Client: My target is a DUF1465 domain-containing protein from Alphaproteobacteria, possibly just one domain of it.

Target sequence: MTSHTFFFNGPYDETMALLIEARNYIAYHDAAEHRKLPPQVRLQISYESMRVTSRLTQVMAWLLAQKAVHAGEMSKEQAASEDFALSGGEICSDPSGPDNEELPSGLRSLLERSHSLYMRVHRLDAMVRADVEREAAAAAVG

Starting 93-residue minibinder: MTKEEMKEFIKASPGEKLIALAEYKKKLRAEGYDPDEVDHMAGAVLMLLMVDIKEREEEEEETEEERIERLLREIERLIRRGLEGLAYRKRNR

In silico complex, binder last:
Amino acid sequence: MTSHTFFFNGPYDETMALLIEARNYIAYHDAAEHRKLPPQVRLQISYESMRVTSRLTQVMAWLLAQKAVHAGEMSKEQAASEDFALSGGEICSDPSGPDNEELPSGLRSLLERSHSLYMRVHRLDAMVRADVEREAAAAAVG
Amino acid sequence: MTKEEMKEFIKASPGEKLIALAEYKKKLRAEGYDPDEVDHMAGAVLMLLMVDIKEREEEEEETEEERIERLLREIERLIRRGLEGLAYRKRNR
Repeated sequence: MTSHTFFFNGPYDETMALLIEARNYIAYHDAAEHRKLPPQVRLQISYESMRVTSRLTQVMAWLLAQKAVHAGEMSKEQAASEDFALSGGEICSDPSGPDNEELPSGLRSLLERSHSLYMRVHRLDAMVRADVEREAAAAAVG
Repeated sequence: MTKEEMKEFIKASPGEKLIALAEYKKKLRAEGYDPDEVDHMAGAVLMLLMVDIKEREEEEEETEEERIERLLREIERLIRRGLEGLAYRKRNR
């Protein structure tokens, strides 16, 4: 009874690949290349790296909630609740960063791709929430 | 997070992982961290554990104790740097 496919495998794989890339970027560039930069620029890099991380982990947490629903471990209503909703707010949705020439090109690329992924998942979340609301409305009428 | 909590988290199902993260976030809020800080700290745990789980299928030279200690160090480092960046941004906004 568990042979059906998890609908969000594509976004899941994309998120995992970006998480690995982001982890490697942060570990690799944290010591050697960035030591030459002004302290203010290094703090900007720390902030923008945190934004990439936050976007990817918010997306991953959302995807794990969807996997839990698929596996029967969590209801759709529970996954849509405030505790498990996609969050991150203005920090995650703000598209700035890729146009900041003080940032290394690798980080600018991660900022662009993580924002794109976050916003796509934000739209998926809205669709899932609308479906949950329709099902609840249908149950109340029946 | 304690070493025992980390061991449980690694083995947990997707739903169990989310419940554990929700409890960790509640603990952080009680300690006085603001929402952005809570999200980053919980996110750091999730990021490094999910990557470790994915990659461990390829290498098994570490003992479980060594793995947990490495992850805790990496998580603490990632948390500290991100919180420094977040604090800088809030002051220079």

What is the site like?

Consultant: It is mostly helical, with nonpolar target residues such as Leu19, Met50, Met60 and Leu64, and charged ones such as Arg23, Asp30 and Glu73. All structures and binding changes here are computed, with no measurement to confirm them.

Client: Would swapping the starting design for the Asp36→Asn variant improve our hit?

Consultant: No, it's predicted to be a lateral change. Either side chain, in binder helix 3, rests against target Ile91, so the charge seems dispensable. Binder Arg89 also gains a hydrogen bond to target Tyr47, without evident benefit.

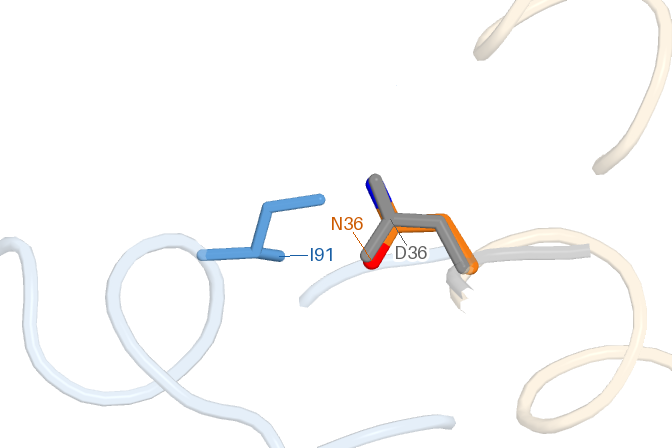
Asp36→Asn beside target Ile91, with the old side chain gray, the new one orange and target residues blue. The close-ups each come from a single predicted structure, whose polar contacts are dashed; the text goes by what most predictions agree on, which may be fewer bonds.

Client: Is binding gained or reduced with Asp36→Ile + Leu46→Thr?

Consultant: Neither; predicted binding is unchanged. Ile36 reaches target Met50 as well as Ile91. Further along helix 3, the smaller Thr46 keeps target Thr57 and Met60 but loses Ala61. A gain may offset a loss, though this round can't separate them.

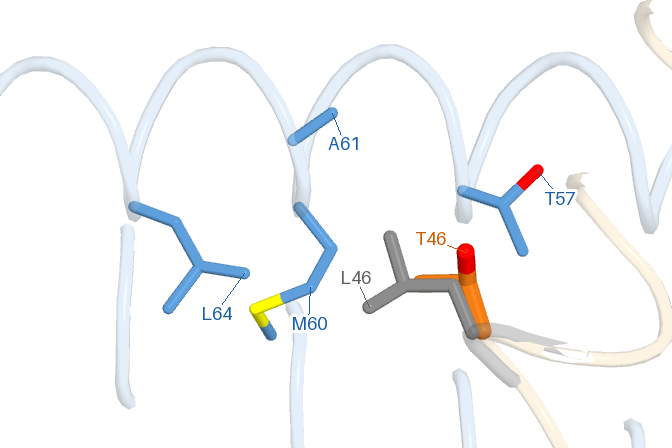
Leu46→Thr with target Thr57, Met60, Ala61 and Leu64.

Client: Identify the impact of Met47→Ser on binding strength.

Consultant: Predicted binding strength decreases. From helix 3, Met47 packs against target Leu19, Ala22, Arg23 and Thr53, whereas serine only grazes Leu19 and Thr57. Binder Leu46 and Leu78 lose contacts too. A short polar side chain probably leaves this pocket underfilled.

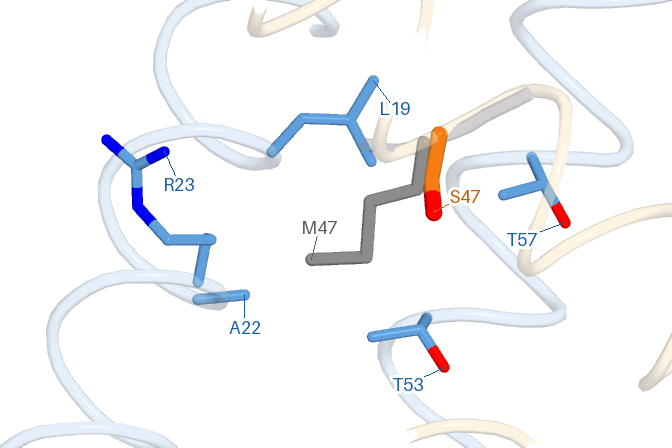
Met47→Ser with target Leu19, Ala22, Arg23, Thr53 and Thr57.

Client: Does Met47→Leu + Arg89→Gly give the target a stronger partner than the running best?

Consultant: No, an equivalent one in the predictions. Leucine keeps target Leu19, Arg23 and Thr53 and trades Ala22 for Thr57, suggesting that nonpolar bulk is what this pocket needs. In helix 4, Gly89 gives up most of arginine's contact with target Tyr47. The starting design remains the running best.

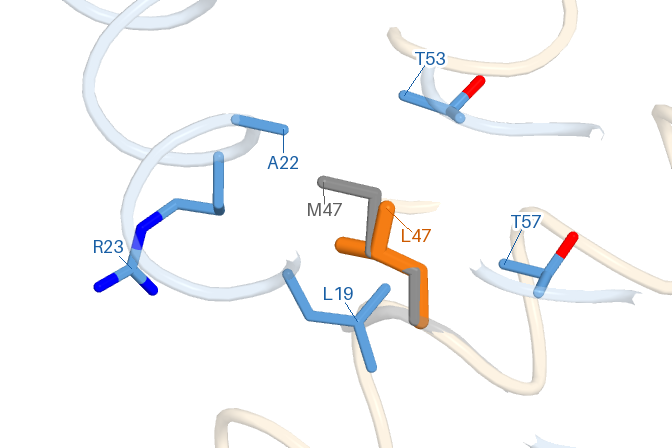
Met47→Leu with target Leu19, Ala22, Arg23, Thr53 and Thr57.

Client: Say what Gly82→Trp does to the interaction.

Consultant: It is predicted to loosen it. Gly82, in helix 4, skims target Ser46 and Met50. Tryptophan presses on target Met50 and Thr53, but binder Asp36, Met50 and Arg81 lose their packing against target Ile91, Leu64 and Asp30, respectively. The large ring may wedge the surfaces apart.

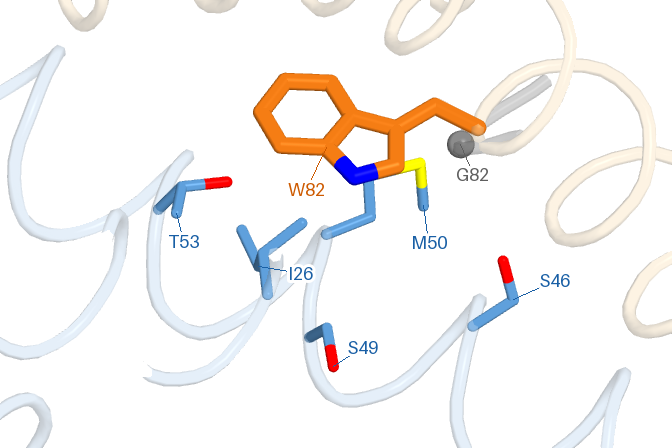
Gly82→Trp with target Ile26, Ser46, Ser49, Met50 and Thr53.

Client: Would swapping the running best for Leu18→Val + His40→Phe improve our hit?

Consultant: Yes, a predicted improvement, and it becomes the running best. In helix 2, Val18 keeps target Ala65 and Phe84 while releasing Ala61 and Leu64. Nearby, binder Ile19 now meets target Met74 and Phe84, and binder Ala22 also reaches Phe84. In helix 3, Phe40 retains histidine's contact with target Met50 and adds Thr53.

Valine may let helix 2 settle differently, and a nonpolar ring plausibly suits methionine, but neither substitution can take the credit alone.

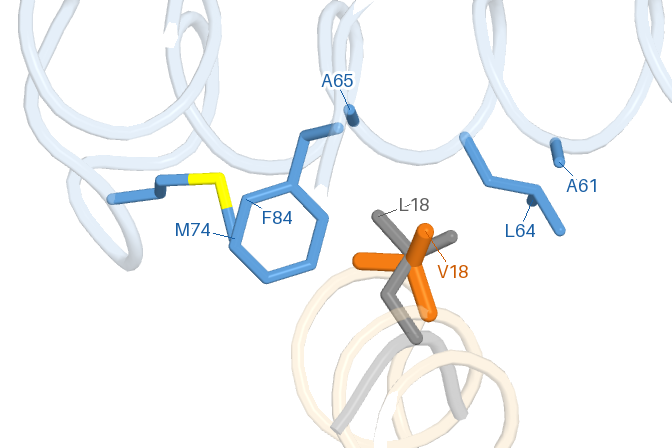
Leu18→Val with target Ala61, Leu64, Ala65, Met74 and Phe84.

Client: Is binding gained or reduced with Arg89→Lys?

Consultant: Neither, according to the predictions. Lysine lies against target Tyr47 as arginine does, offering a similarly long, positively charged side chain.

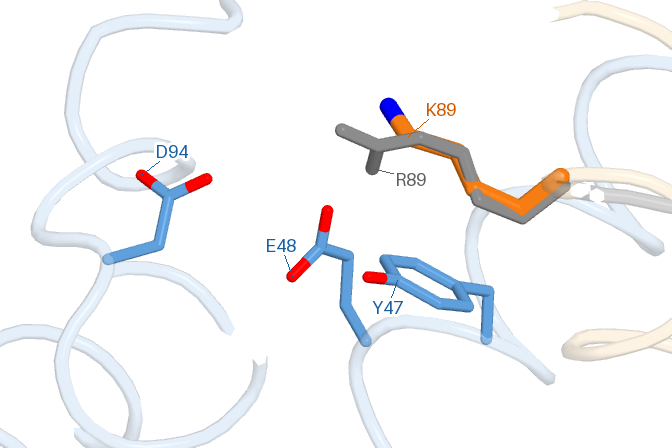
Arg89→Lys with target Tyr47, Glu48 and Asp94.

Client: What is the impact of Ser13→Arg on binding strength?

Consultant: Computed binding strength is unaffected. This binder loop position exchanges a hydrogen bond to target Glu73 for packing and a salt bridge with the same residue. Competition from water may leave the charge pair worth no more than the original bond.

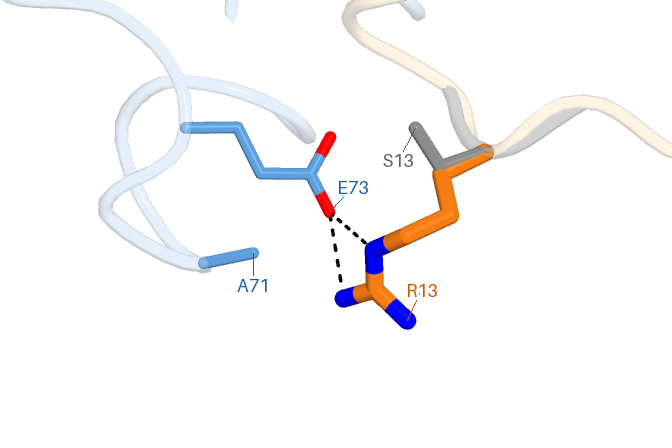
Ser13→Arg with target Ala71 and Glu73.

Client: Could you check whether Lys17→Arg + Phe40→Met makes a stronger partner?

Consultant: It makes a weaker one, by prediction. Position 17, in helix 2, hardly reaches target Leu64 either way. Met40 keeps target Met50 but loses Thr53, and the hydrogen bonds from binder Lys25 and Asp39 to target Gln58 disappear. Losing the ring is the likelier cause, though it isn't isolated.

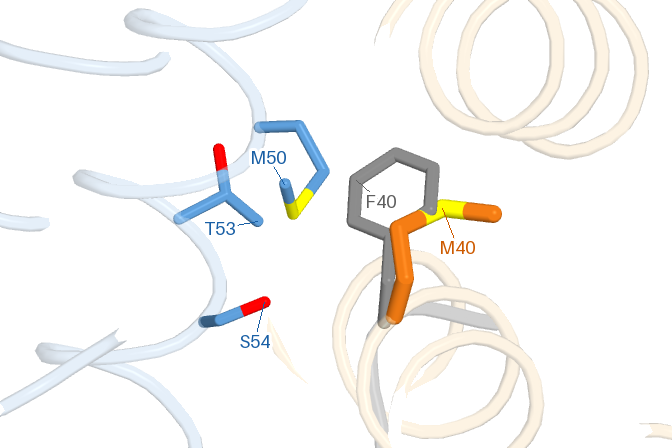
Phe40→Met with target Met50, Thr53 and Ser54.

Client: Say what Leu86→Met + Arg89→His does to the interaction.

Consultant: Nothing notable; the modelled interaction holds. In helix 4, Met86 keeps leucine's contact with target Met50 but drops Tyr47, which His89 still touches. Binder Val18 also picks up target Leu64. This stretch appears fairly tolerant.

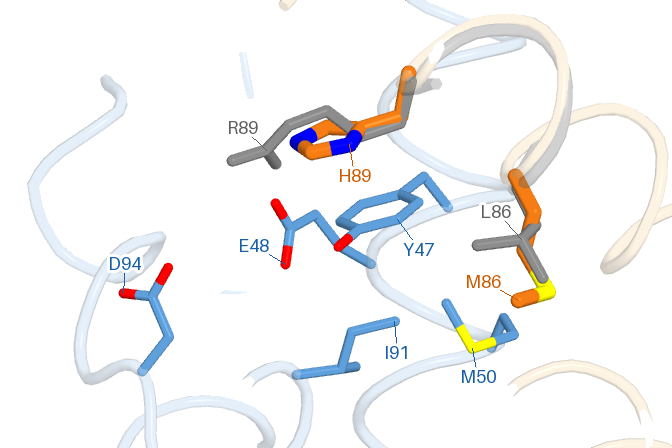
Leu86→Met + Arg89→His with target Tyr47, Glu48, Met50, Ile91 and Asp94.

Client: Would replacing the running best with Phe40→Leu + Leu86→Val improve our hit?

Consultant: No, it's a predicted setback. Both new side chains touch target Met50, but Leu40 loses Thr53 and Val86 loses Tyr47. The hydrogen bonds to target Gln58 go again, as does binder Asp36's contact with target Ile91. That echoes the Phe40→Met round and points toward the ring, although valine may share the blame.

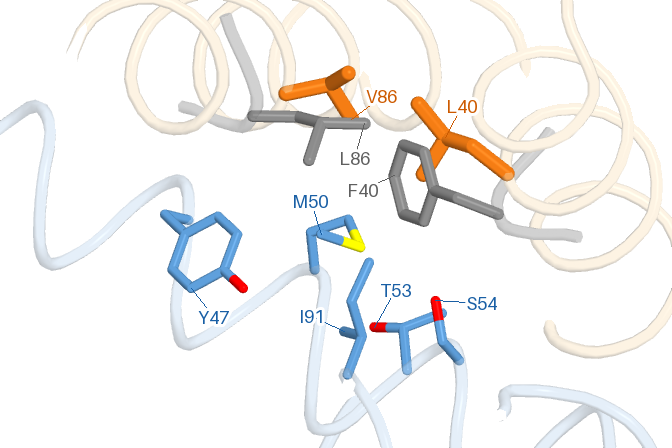
Phe40→Leu + Leu86→Val with target Tyr47, Met50, Thr53, Ser54 and Ile91.

Client: Is binding gained or reduced with Glu16→Gln?

Consultant: Neither; it's expected to stay the same. Both side chains, in helix 2, only brush target Glu73, so there is probably little repulsion to relieve by removing the charge.

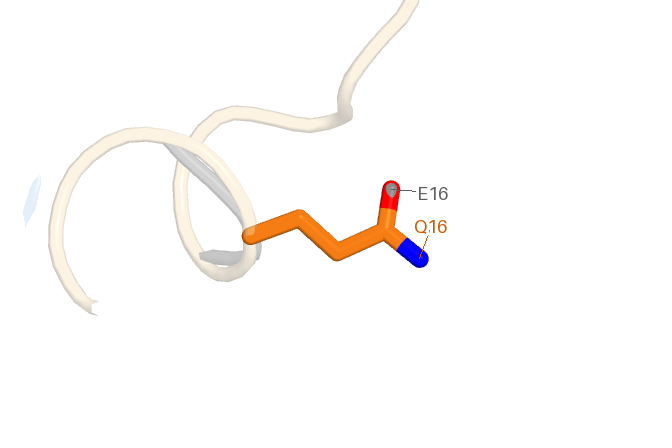
Glu16→Gln, with no target residue near enough to be drawn.

Client: Identify the impact of Ile19→Gly on binding strength.

Consultant: Predicted binding strength is unaffected. Ile19, in helix 2, packs against target Met74 and Phe84, while glycine keeps only a faint touch on Phe84. The contacts don't explain why this loss is tolerated, and it cautions against crediting Ile19 for the earlier gain.

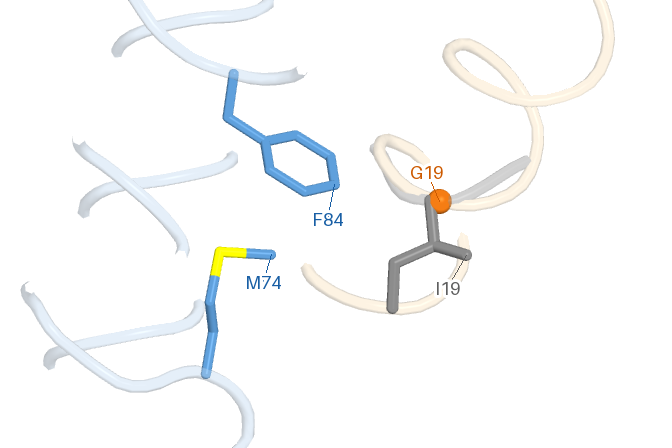
Ile19→Gly with target Met74 and Phe84.

Client: Does Gly85→Asn give the target a stronger partner?

Consultant: No, the predictions show a weaker one. Gly85, in helix 4, lightly touches target Leu43, Ser46 and Tyr47. Asparagine packs against Ser46 and hydrogen-bonds to its backbone. However, binder Lys25 loses its bond to target Gln58, binder Lys26 its salt bridge with target Asp83, and binder Leu46 its contact with target Thr57. Making room for a side chain here may shift the whole binder.

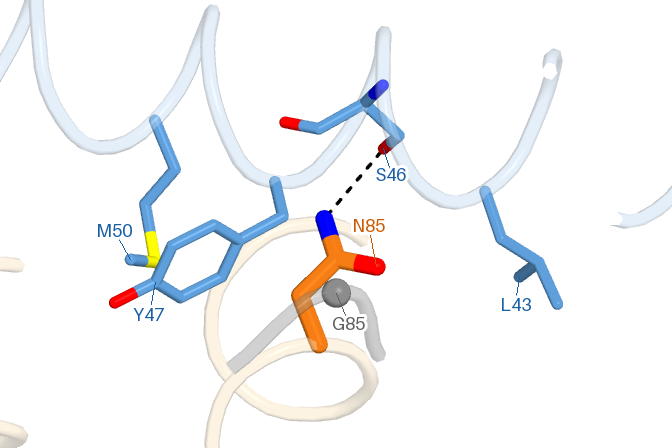
Gly85→Asn with target Leu43, Ser46, Tyr47 and Met50.

Client: Say what Arg56→Ser does to the interaction.

Consultant: It is predicted to tighten it, so this substitution joins the running best. Neither side chain at this helix 3 position makes lasting contact with the target, so the contacts offer no explanation. An indirect effect on the binder's shape or charge is possible.

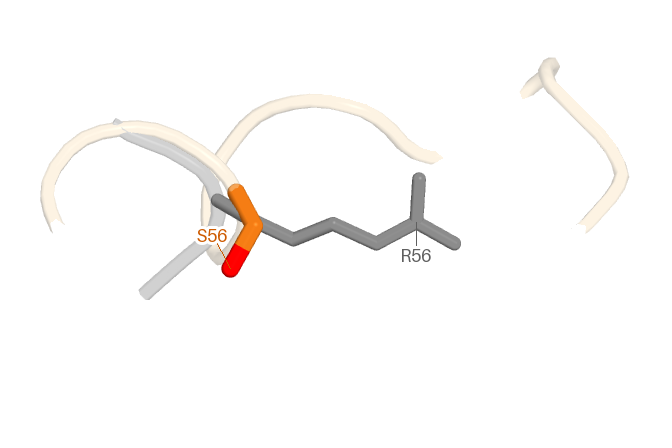
Arg56→Ser, with no target residue close enough to be drawn.

Client: Would swapping the running best for Met50→Glu + Gly85→Phe improve our hit?

Consultant: No, a predicted setback. Binder Met50, in helix 3, nestles against target Met16, Met60 and Leu64, whereas glutamate only skims Tyr12 and Met16. Phe85 gains packing against target Leu43, Ser46, Tyr47 and Met50, but binder Ile19 and Lys25 lose their contacts. A charge in a nonpolar patch and crowding at position 85 could each contribute.

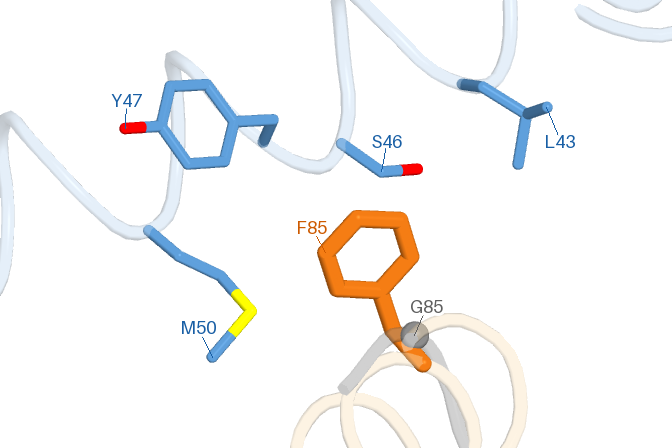
Gly85→Phe with target Leu43, Ser46, Tyr47 and Met50, the old binder overlaid on the new pose.

Client: Which design is best overall?

Consultant: The one carrying Leu18→Val + His40→Phe + Arg56→Ser. Its predicted binding is far better than the starting design's, and its interface is modelled with confidence.

Final sequence: MTKEEMKEFIKASPGEKVIALAEYKKKLRAEGYDPDEVDFMAGAVLMLLMVDIKESEEEEEETEEERIERLLREIERLIRRGLEGLAYRKRNR

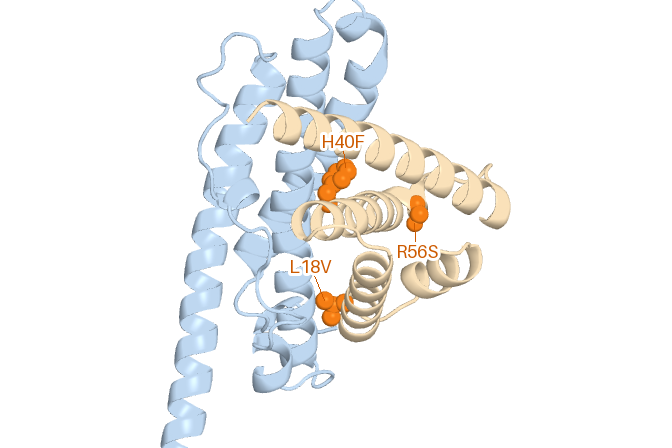
The final complex, with the target pale blue, the binder pale orange and side chains that differ from the start as orange spheres.

Client: What does this target want from a binder?

Consultant: The predictions favor a nonpolar core along binder helix 3. That means methionine or leucine at 47 against target Leu19, Arg23 and Thr53, methionine at 50 against target Met16, Met60 and Leu64, and probably phenylalanine at 40 against target Met50 and Thr53. Val18 accompanies that ring in the best design, and serine is preferred to arginine at 56 for reasons that remain unclear.

Polar contacts surround the core. Binder Lys25 and Asp39 bond to target Gln58, while binder Lys26, Glu55 and Arg81 pair with target Asp83, Arg23 and Asp30, respectively. Binder positions 13, 16, 19, 36 and 89 tolerate the substitutions tried.

The predictions argue against a small polar residue at binder position 47, probably against a charge at 50, and against crowding Gly82 or Gly85. At those glycines, larger side chains make new local contacts while contacts elsewhere are lost.